The target is the corrinoid adenosyltransferase of Psychrilyobacter, an enzyme that attaches an adenosyl group to corrinoids; the sequence shown may be one domain of it. The binder is a minibinder of 88 residues. All structures and binding effects described here are computed inferences, not laboratory observations.

Target sequence: MLKINYMIEAKGVIDELNCHLGKAAAMAKIDLPEVVEEVIEIQKNNFLVSYSLNNKTKITSKNISFLENKEKKYKEIVGKFDGFILQGGSLLGAEIHIARAVNRRLFRQVTYCSATGIHVDGVIFDYLNKLSNYLFILSKYINHRLGVEEIKVYGEQ

Starting binder sequence: MSNLTKGEKARFILADILLNFLDSKSKNGVVEDKIFKKAVKKFLKVVDVVKKGDSKEKFNKRLDEFIDFAVKKGEAEAFKKLVRDILS

Folding the sequences together gives this model.
């Protein structure tokens, strides 16, 4: 009962994440077509995450390397950033930030799946963290390419 | 009312400790990879011994390693006691 409830909730959050990524891909077909294929590839990888919650783990280091390579590319283009930003910018950038936030909620749900006794391999956690890091830099890249400035916020302590 | 076993209660507390630690390390929704991997690795190791019911020595070692990494120095012994008391 407990394991089933947490697994169903995590799978529901994966579906929600992919819904947002699907919307982002549709927007990107118009606004920035170059990112469409990688967003769809991530949706496919997220099906593997969902499958992995109650079956053999299907996420590997290759899925993480895919995100790492893209993240590195975008960091080189947008440059270093120190500080905090408001989640936003272009509509496409804002949609990616929503996906990032939903992915953080997914990470929490997957952590609770593990606590119920469901076996979750460390690579699943690593993938979800890398996905959050990637989505953050992707939103910055999108805003950069679309010429939309992000609102900076100075952090306190 | 919750029907959680002692082991489930302990593992949920350990999960809360992990999530609180990662939140404290988050900037713009991002956690640095090395810190993240260390925390999750230690979390999964202690959860595994709680689940399997391994030796008390192995459990105590993994609990100490996780709590000392994830909890402020002044609070670490209290959290170790909390988890041990639940499992006793």
């Amino acid at each position: 009962m407990l394991k089933i409830n947490y697994m169903i909730e995590a799978k529901g959050v994966i579906d929600e994440l992919n819904c947002h990524l699907g919307k982002a891909a549709a927007m990107a077909k118009i606004d920035l077509p170059e990112v469409v294929e990688e967003v769809i590839e991530i949706q496919k990888n997220n099906f593997l995450v969902s499958y992995s919650l109650n079956n053999k783990t299907k996420i590997t280091s290759k899925n993480i390397s895919f995100l790492e390579n893209k993240e590195k590319k975008y960091k080189e283009i947008v440059g270093k950033f120190d500080g905090f930003i408001l989640q936003g910018g272009s509509l496409l950038g804002a949609e990616i930030h929503i996906a990032r936030a939903v992915n953080r909620r997914l990470f929490r749900q997957v952590t609770y799946c593990s606590a119920t006794g469901i076996h979750v391999d460390g690579v699943i956690f690593d993938y979800l963290n890398k996905l959050s890091n990637y989505l953050f830099i992707l939103s910055k890249y999108i805003n950069h390419r679309l010429g939309v400035e992000e609102i900076k916020v100075y952090g306190e302590q | 009312m919750s029907n959680l076993t002692k082991g489930e209660k302990a593992r949920f507390i350990l999960a809360d400790i992990l999530l609180n630690f990662l939140d404290s390390k988050s900037k713009n929704g991002v956690v640095e990879d090395k810190i993240f991997k260390k925390a999750v690795k230690k979390f999964l190791k202690v959860v595994d011994v709680v689940k399997k019911g391994d030796s008390k020595e192995k459990f105590n070692k993994r609990l100490d390693e996780f709590i000392d990494f994830a909890v402020k120095k002044g609070e670490a012994e209290a959290f170790k006691k909390l988890v041990r008391d639940i499992l006793s």

The starting design lays two helices and the loop between them against the target's helices and a nearby target loop. On binder helix 1, F12 lies among target L2, Y6, Y112, A115 and T116, A15 meets Y112, and L19 and L22 reach F107. The connecting loop runs past target F84, N129 and N133. On helix 2, D33 pairs with target K130, F36, V40 and L44 cover F125, and K51 reaches G117. Each variant below changes the running best, and its replacements are carried forward only if it ranks higher.

Variant 1: A15Y and L19R

A15Y and L19R are made together on helix 1. Computed binding goes down sharply, and the running best stands. A15 is a small residue against target Y112, while L19 lies among F107, R108, T111 and Y112. With both replaced, the model finds no reliable placement for the binder. R19 would bring positive charge towards target R108, a likely handicap, though the pair cannot be separated.

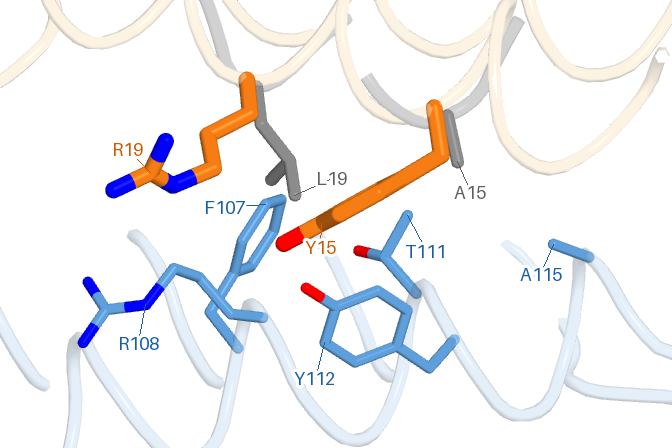
Binder A15Y and L19R near target F107, R108, T111, Y112 and A115, with old side chains gray, new ones orange and target residues blue. In every panel, a dashed line is a polar contact in that particular model; the discussion ignores those that don't recur across predictions.

Variant 2: F12N and D33A

This variant combines F12N on helix 1 with D33A at the start of helix 2. It underperforms the running best in silico by a wide margin. N12 keeps only Y112 of F12's five target neighbors, and A33 loses the salt bridge to target K130 and the hydrogen bonds to N129 and N133. A small polar side chain probably cannot fill F12's nonpolar site, but D33A may share the blame.

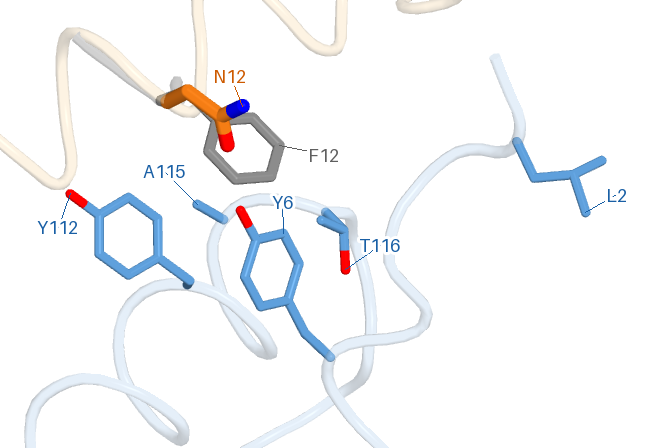
Binder F12N beside target L2, Y6, Y112, A115 and T116.

Variant 3: D33T and V47H

D33T and V47H both fall on helix 2. Computed binding hardly moves, so neither is carried forward. T33 gives up D33's charge but still hydrogen-bonds to target K130, which may be why the change is tolerated. V47 only grazes target S114, and H47 does little more, touching S114 and A115 lightly.

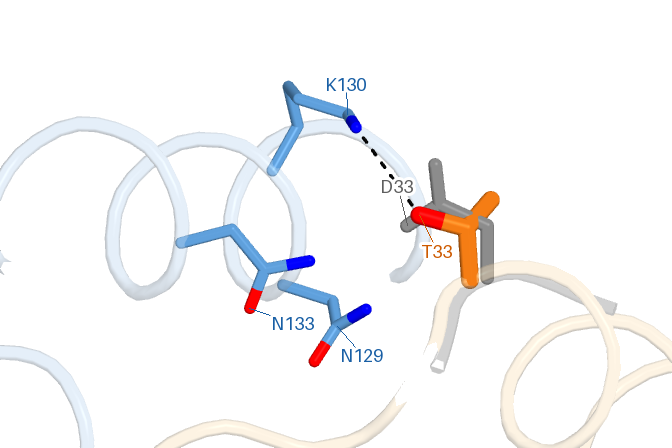
Binder D33T beside target N129, K130 and N133.

Variant 4: D16P and L18R

Here D16P and L18R alter neighboring parts of helix 1. The variant ranks far below the running best in silico. D16 hydrogen-bonds to target Y112, and L18 lightly touches T111; after the replacements, no dependable pose remains. Proline tends to break helices, which is a plausible cause, but L18R also puts charge where a nonpolar residue stood.

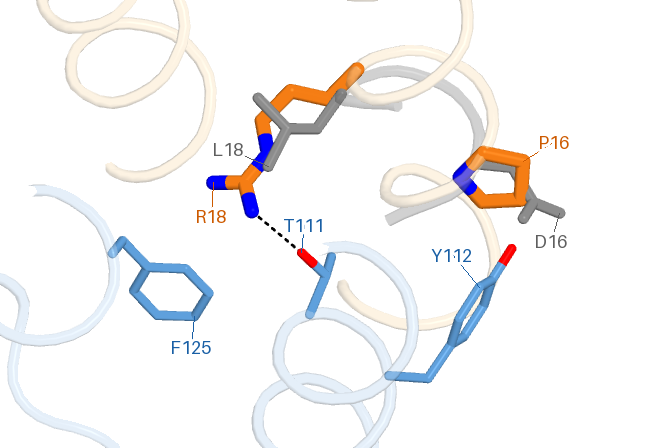
Binder D16P and L18R near target T111, Y112 and F125.

Variant 5: K37W and L44V

K37W and L44V are both on helix 2. Computed binding drops by a large amount. K37 sits against target D126, and W37 loses that contact; V44 keeps only a light touch on F125, where L44 sat firmly. Tryptophan has no charge to offer the acidic D126, a likely part of the loss, although the shorter V44 may matter too.

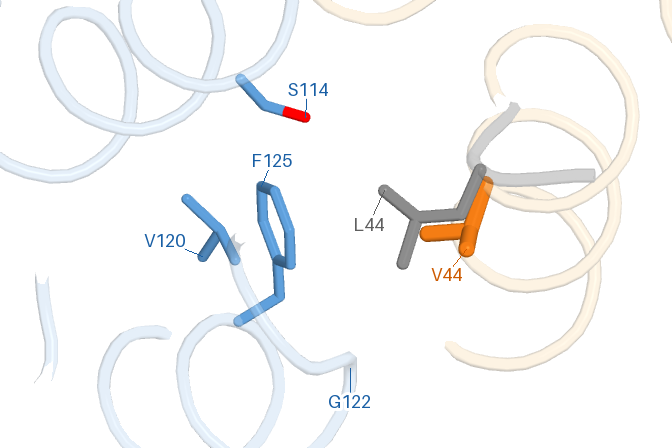
Binder L44V beside target S114, V120, G122 and F125.

Variant 6: L4N and F12W

L4N changes the loop before helix 1, and F12W changes the helix itself. Together they underperform in silico, again by a wide margin. N4 no longer holds target L2. W12 keeps Y6 and Y112 but loses L2, A115 and T116, so being large and aromatic is not enough to replace F12's contacts. Polar N4 is also a poor match for nonpolar L2, and the two effects remain entangled.

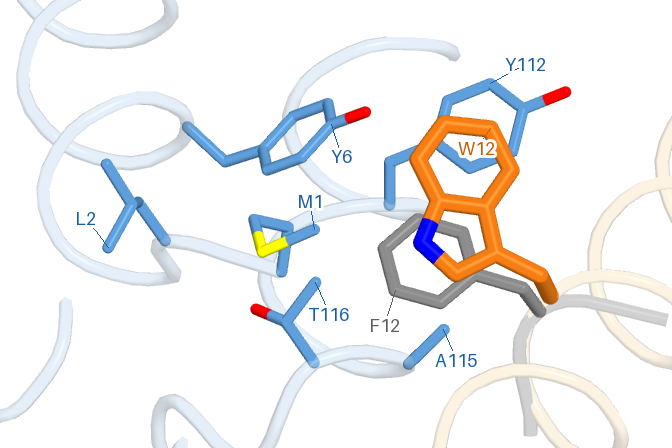
Binder F12W beside target M1, L2, Y6, Y112, A115 and T116.

Variant 7: F12H and A15Y

F12H and A15Y sit one turn apart on helix 1. The computed result is far worse than the running best. Y15 actually gains contacts, reaching target T111, Y112 and A115 and hydrogen-bonding to the backbone of R108. H12, however, only skims Y6, A115 and T116. The more polar histidine probably suits this nonpolar site poorly, and Y15's additions do not rescue the pair.

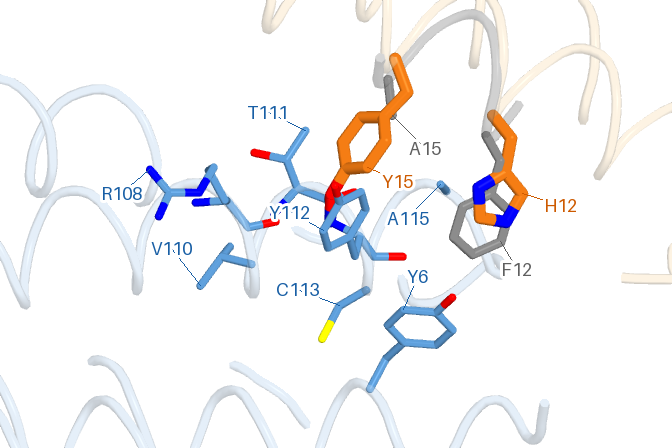
Binder F12H and A15Y near target Y6, R108, V110, T111, Y112, C113 and A115.

Variant 8: E8W and F12I

E8W and F12I also lie on helix 1, facing the same end of the target. Predicted binding is essentially level with the running best, which is kept. I12 holds on to target Y6 and Y112 but loses L2, A115 and T116. W8 leaves L2 and settles against Y6 and T116. Its large nonpolar surface may make up for the smaller I12.

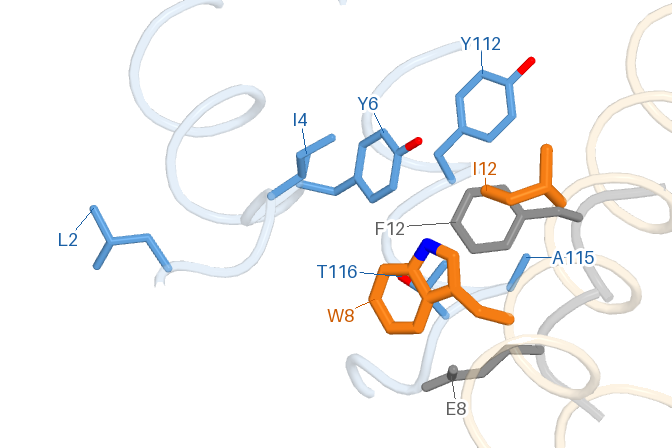
Binder E8W and F12I near target L2, I4, Y6, Y112, A115 and T116.

Variant 9: L18K and K37R

L18K is on helix 1 and K37R on helix 2. Computed binding falls steeply, and the model cannot place the binder with confidence. K37R keeps the positive charge that faces target D126, so it looks the milder change. L18K, like L18R before it, swaps a nonpolar side chain for a charged one, which is the likelier problem, though neither test isolates it.

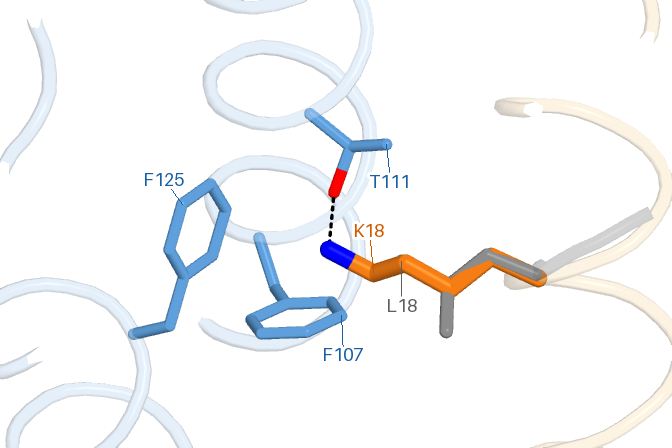
Binder L18K near target F107, T111 and F125.

Variant 10: L4A and V30S

L4A and V30S are both loop replacements. In silico the variant matches the running best, leaving it in place. A4 keeps only a faint contact with target L2. V30 lies against N133 and F136; S30 gives up F136 but hydrogen-bonds to N133. That polar exchange may balance the lost nonpolar contact.

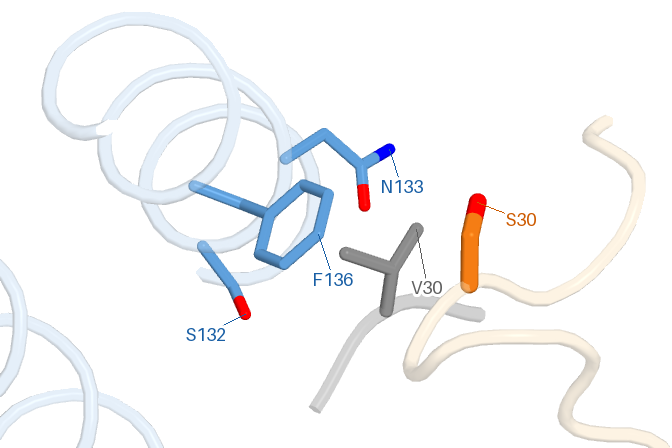
Binder V30S beside target S132, N133 and F136.

Variant 11: F12M and D33Y

F12M on helix 1 is paired with D33Y on helix 2. The variant is computed to bind much worse. M12 retains target Y6 and Y112, the same partners I12 kept without harm beside W8. Y33 merely brushes D126 and N129 and loses K130 altogether. Without a negative charge it cannot form D33's salt bridge, a probable contributor, but M12 is not cleared.

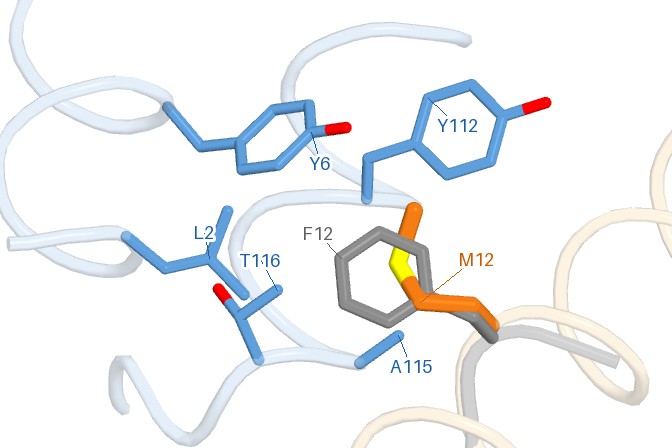
Binder F12M beside target L2, Y6, Y112, A115 and T116.

Variant 12: L44N and K51R

L44N and K51R change the second half of helix 2. Predicted binding stays about where it was. N44 touches target S114, V120, G122 and F125, all lightly, and R51 still lies against G117 without K51's hydrogen bond to its backbone. Arginine keeps lysine's charge and similar reach, which may explain its tolerance. Why polar N44 costs so little is not clear from the contacts.

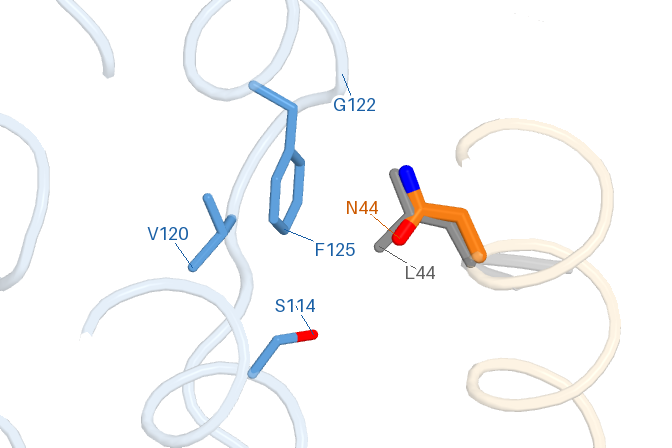
Binder L44N beside target S114, V120, G122 and F125.

Variant 13: F43Y and V47I

F43Y and V47I stand one turn apart on helix 2. The variant outperforms the running best in silico, so both replacements are carried forward. Y43 keeps F43's contact with target T111 and adds hydrogen bonds to the backbone of T111 and to S114. I47, like V47, only skims S114. Tyrosine's polar group suits this partly polar spot, a likely source of the gain, though V47I is not ruled out.

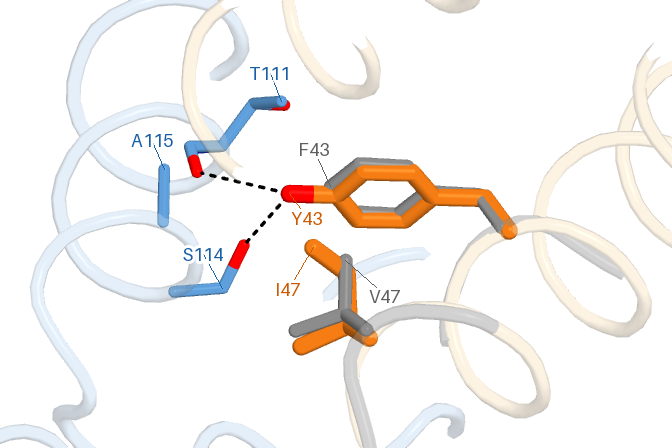
Binder F43Y and V47I near target T111, S114 and A115.

Variant 14: L4I and E8P

Built on the new running best, this variant brings L4I and E8P to the start of the binder. Computed binding goes down, plainly but not drastically. I4 loses target L2, and P8 hardly reaches it. Proline fits poorly within a helix, so E8P is a reasonable suspect; L4I may contribute.

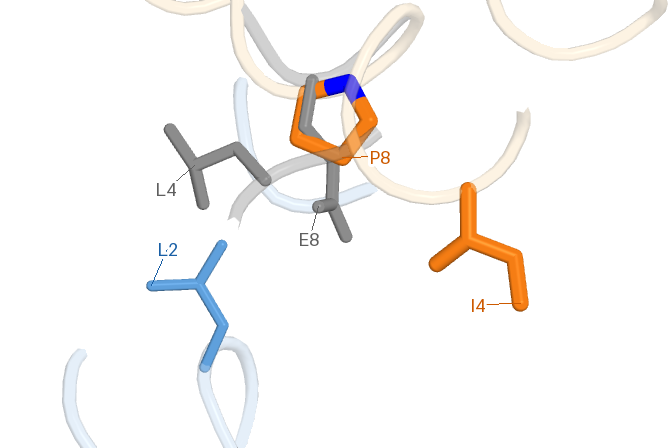
Binder L4I and E8P near target L2.

Variant 15: S26D and N28Y

S26D and N28Y are both in the loop between the helices. The variant ranks level with the running best in silico, and neither is kept. D26 turns S26's hydrogen bond to target R104 into a salt bridge. Y28 lies against D82, G83 and F84 but loses N28's hydrogen bonds to the backbone of G83 and I85. The added charge pairing may offset those losses.

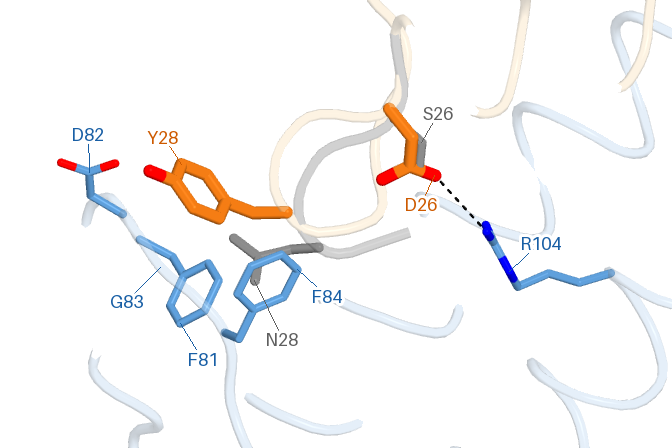
Binder S26D and N28Y near target F81, D82, G83, F84 and R104, with the old binder laid onto the new pose.

Variant 16: L22R and V31L

L22R is on helix 1, V31L in the loop. Computed binding shows no real change. R22 still touches target F107 and hydrogen-bonds to the backbone of R104, yet its positive charge sits close to R104 and R108, so gain and cost may cancel. L31 keeps the hydrogen bonds to N129 and N133, which V31 made through its own backbone.

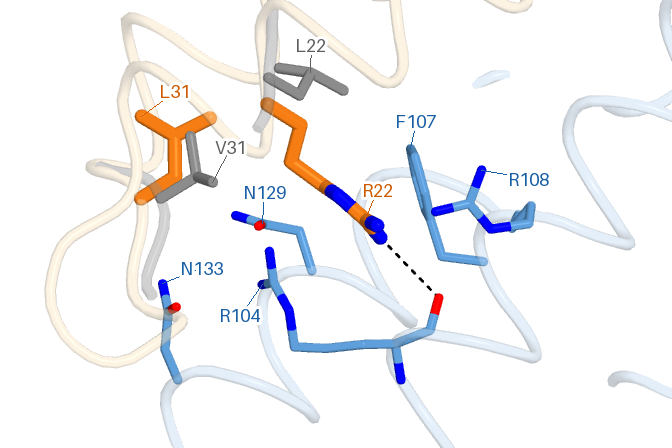
Binder L22R and V31L near target R104, F107, R108, N129 and N133.

Variant 17: L22M and K41R

L22M on helix 1 joins K41R on helix 2. Predicted binding goes up, and both replacements enter the running best. M22 keeps target F107, as another nonpolar side chain might. K41 had no lasting contact, whereas R41 lies against G122 and forms a salt bridge with D126. That new pairing of opposite charges probably helps, though the variant does not separate it from L22M.

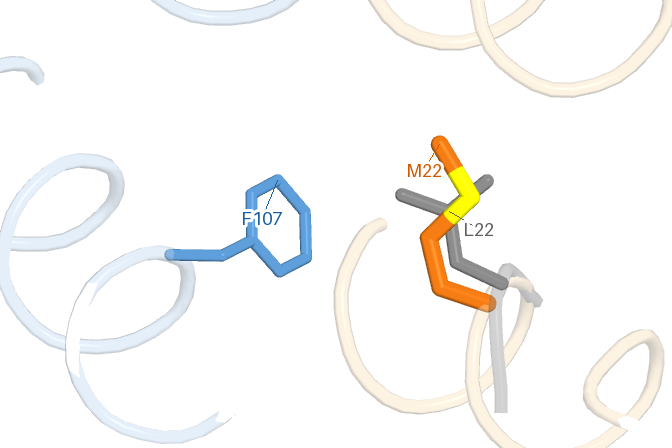
Binder L22M beside target F107.

Variant 18: F12H and L44T

F12H returns on helix 1, now with L44T on helix 2. The variant falls far short of the running best in silico. H12 keeps target Y112 and A115 but loses L2, Y6 and T116; L4 and E8 also let go of L2. T44 only grazes F125. Histidine's polarity again seems ill suited to the F12 site, with L44T a possible accomplice.

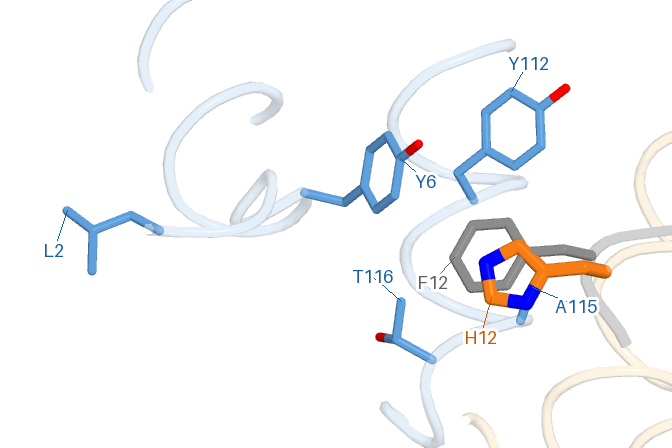
Binder F12H beside target L2, Y6, Y112, A115 and T116.

The overall best is therefore the running best carrying F43Y, V47I, L22M and K41R, predicted to bind far better than the starting design.

Final binder sequence: MSNLTKGEKARFILADILLNFMDSKSKNGVVEDKIFKKAVRKYLKVIDVVKKGDSKEKFNKRLDEFIDFAVKKGEAEAFKKLVRDILS

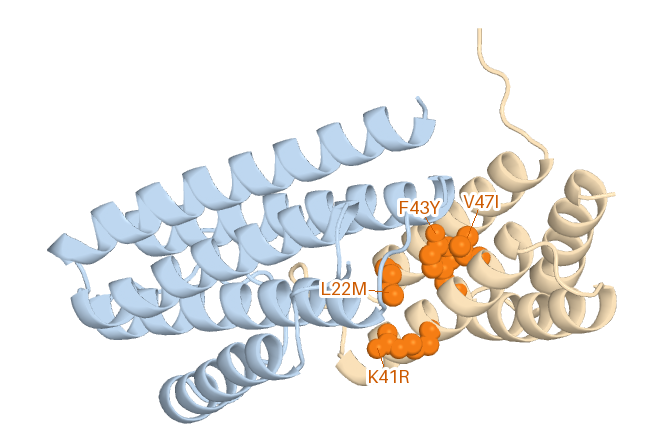
The whole final complex, with the target pale blue, the binder pale orange and the side chains that differ from the start as orange spheres.

What this target wants from a binder

The predictions favor a nonpolar anchor at position 12, among target L2, Y6, Y112, A115 and T116. Phenylalanine is the safest choice. Isoleucine holds level alongside E8W, while asparagine, histidine, tryptophan and methionine all appear in much weaker variants, always with a second replacement. Nearby, small A15 is best left alone: tyrosine fails in both of its pairings, even when it gains contacts. L18 should stay nonpolar, since arginine and lysine each accompany a collapse.

At position 22, facing target F107, methionine belongs to an improved variant and arginine is tolerated. Position 33 seems to need a link to target K130: aspartate and threonine keep one, while alanine and tyrosine lose it in far weaker variants. Around target D126, positive charge is the sensible choice, with K37 retained and R41 added. At position 43, a tyrosine that both touches T111 and hydrogen-bonds there and to S114 looks favorable.

Other places are more forgiving. The loop accepts S26D with N28Y, and V30S with L4A, at no clear cost. Position 44 gives a mixed picture: asparagine is tolerated, but valine and threonine occur in poor pairings. Proline is best avoided in helix 1, where both variants containing it lose ground. Because every variant changes two positions, these lessons describe what the predictions favor, not the proven effect of any single residue.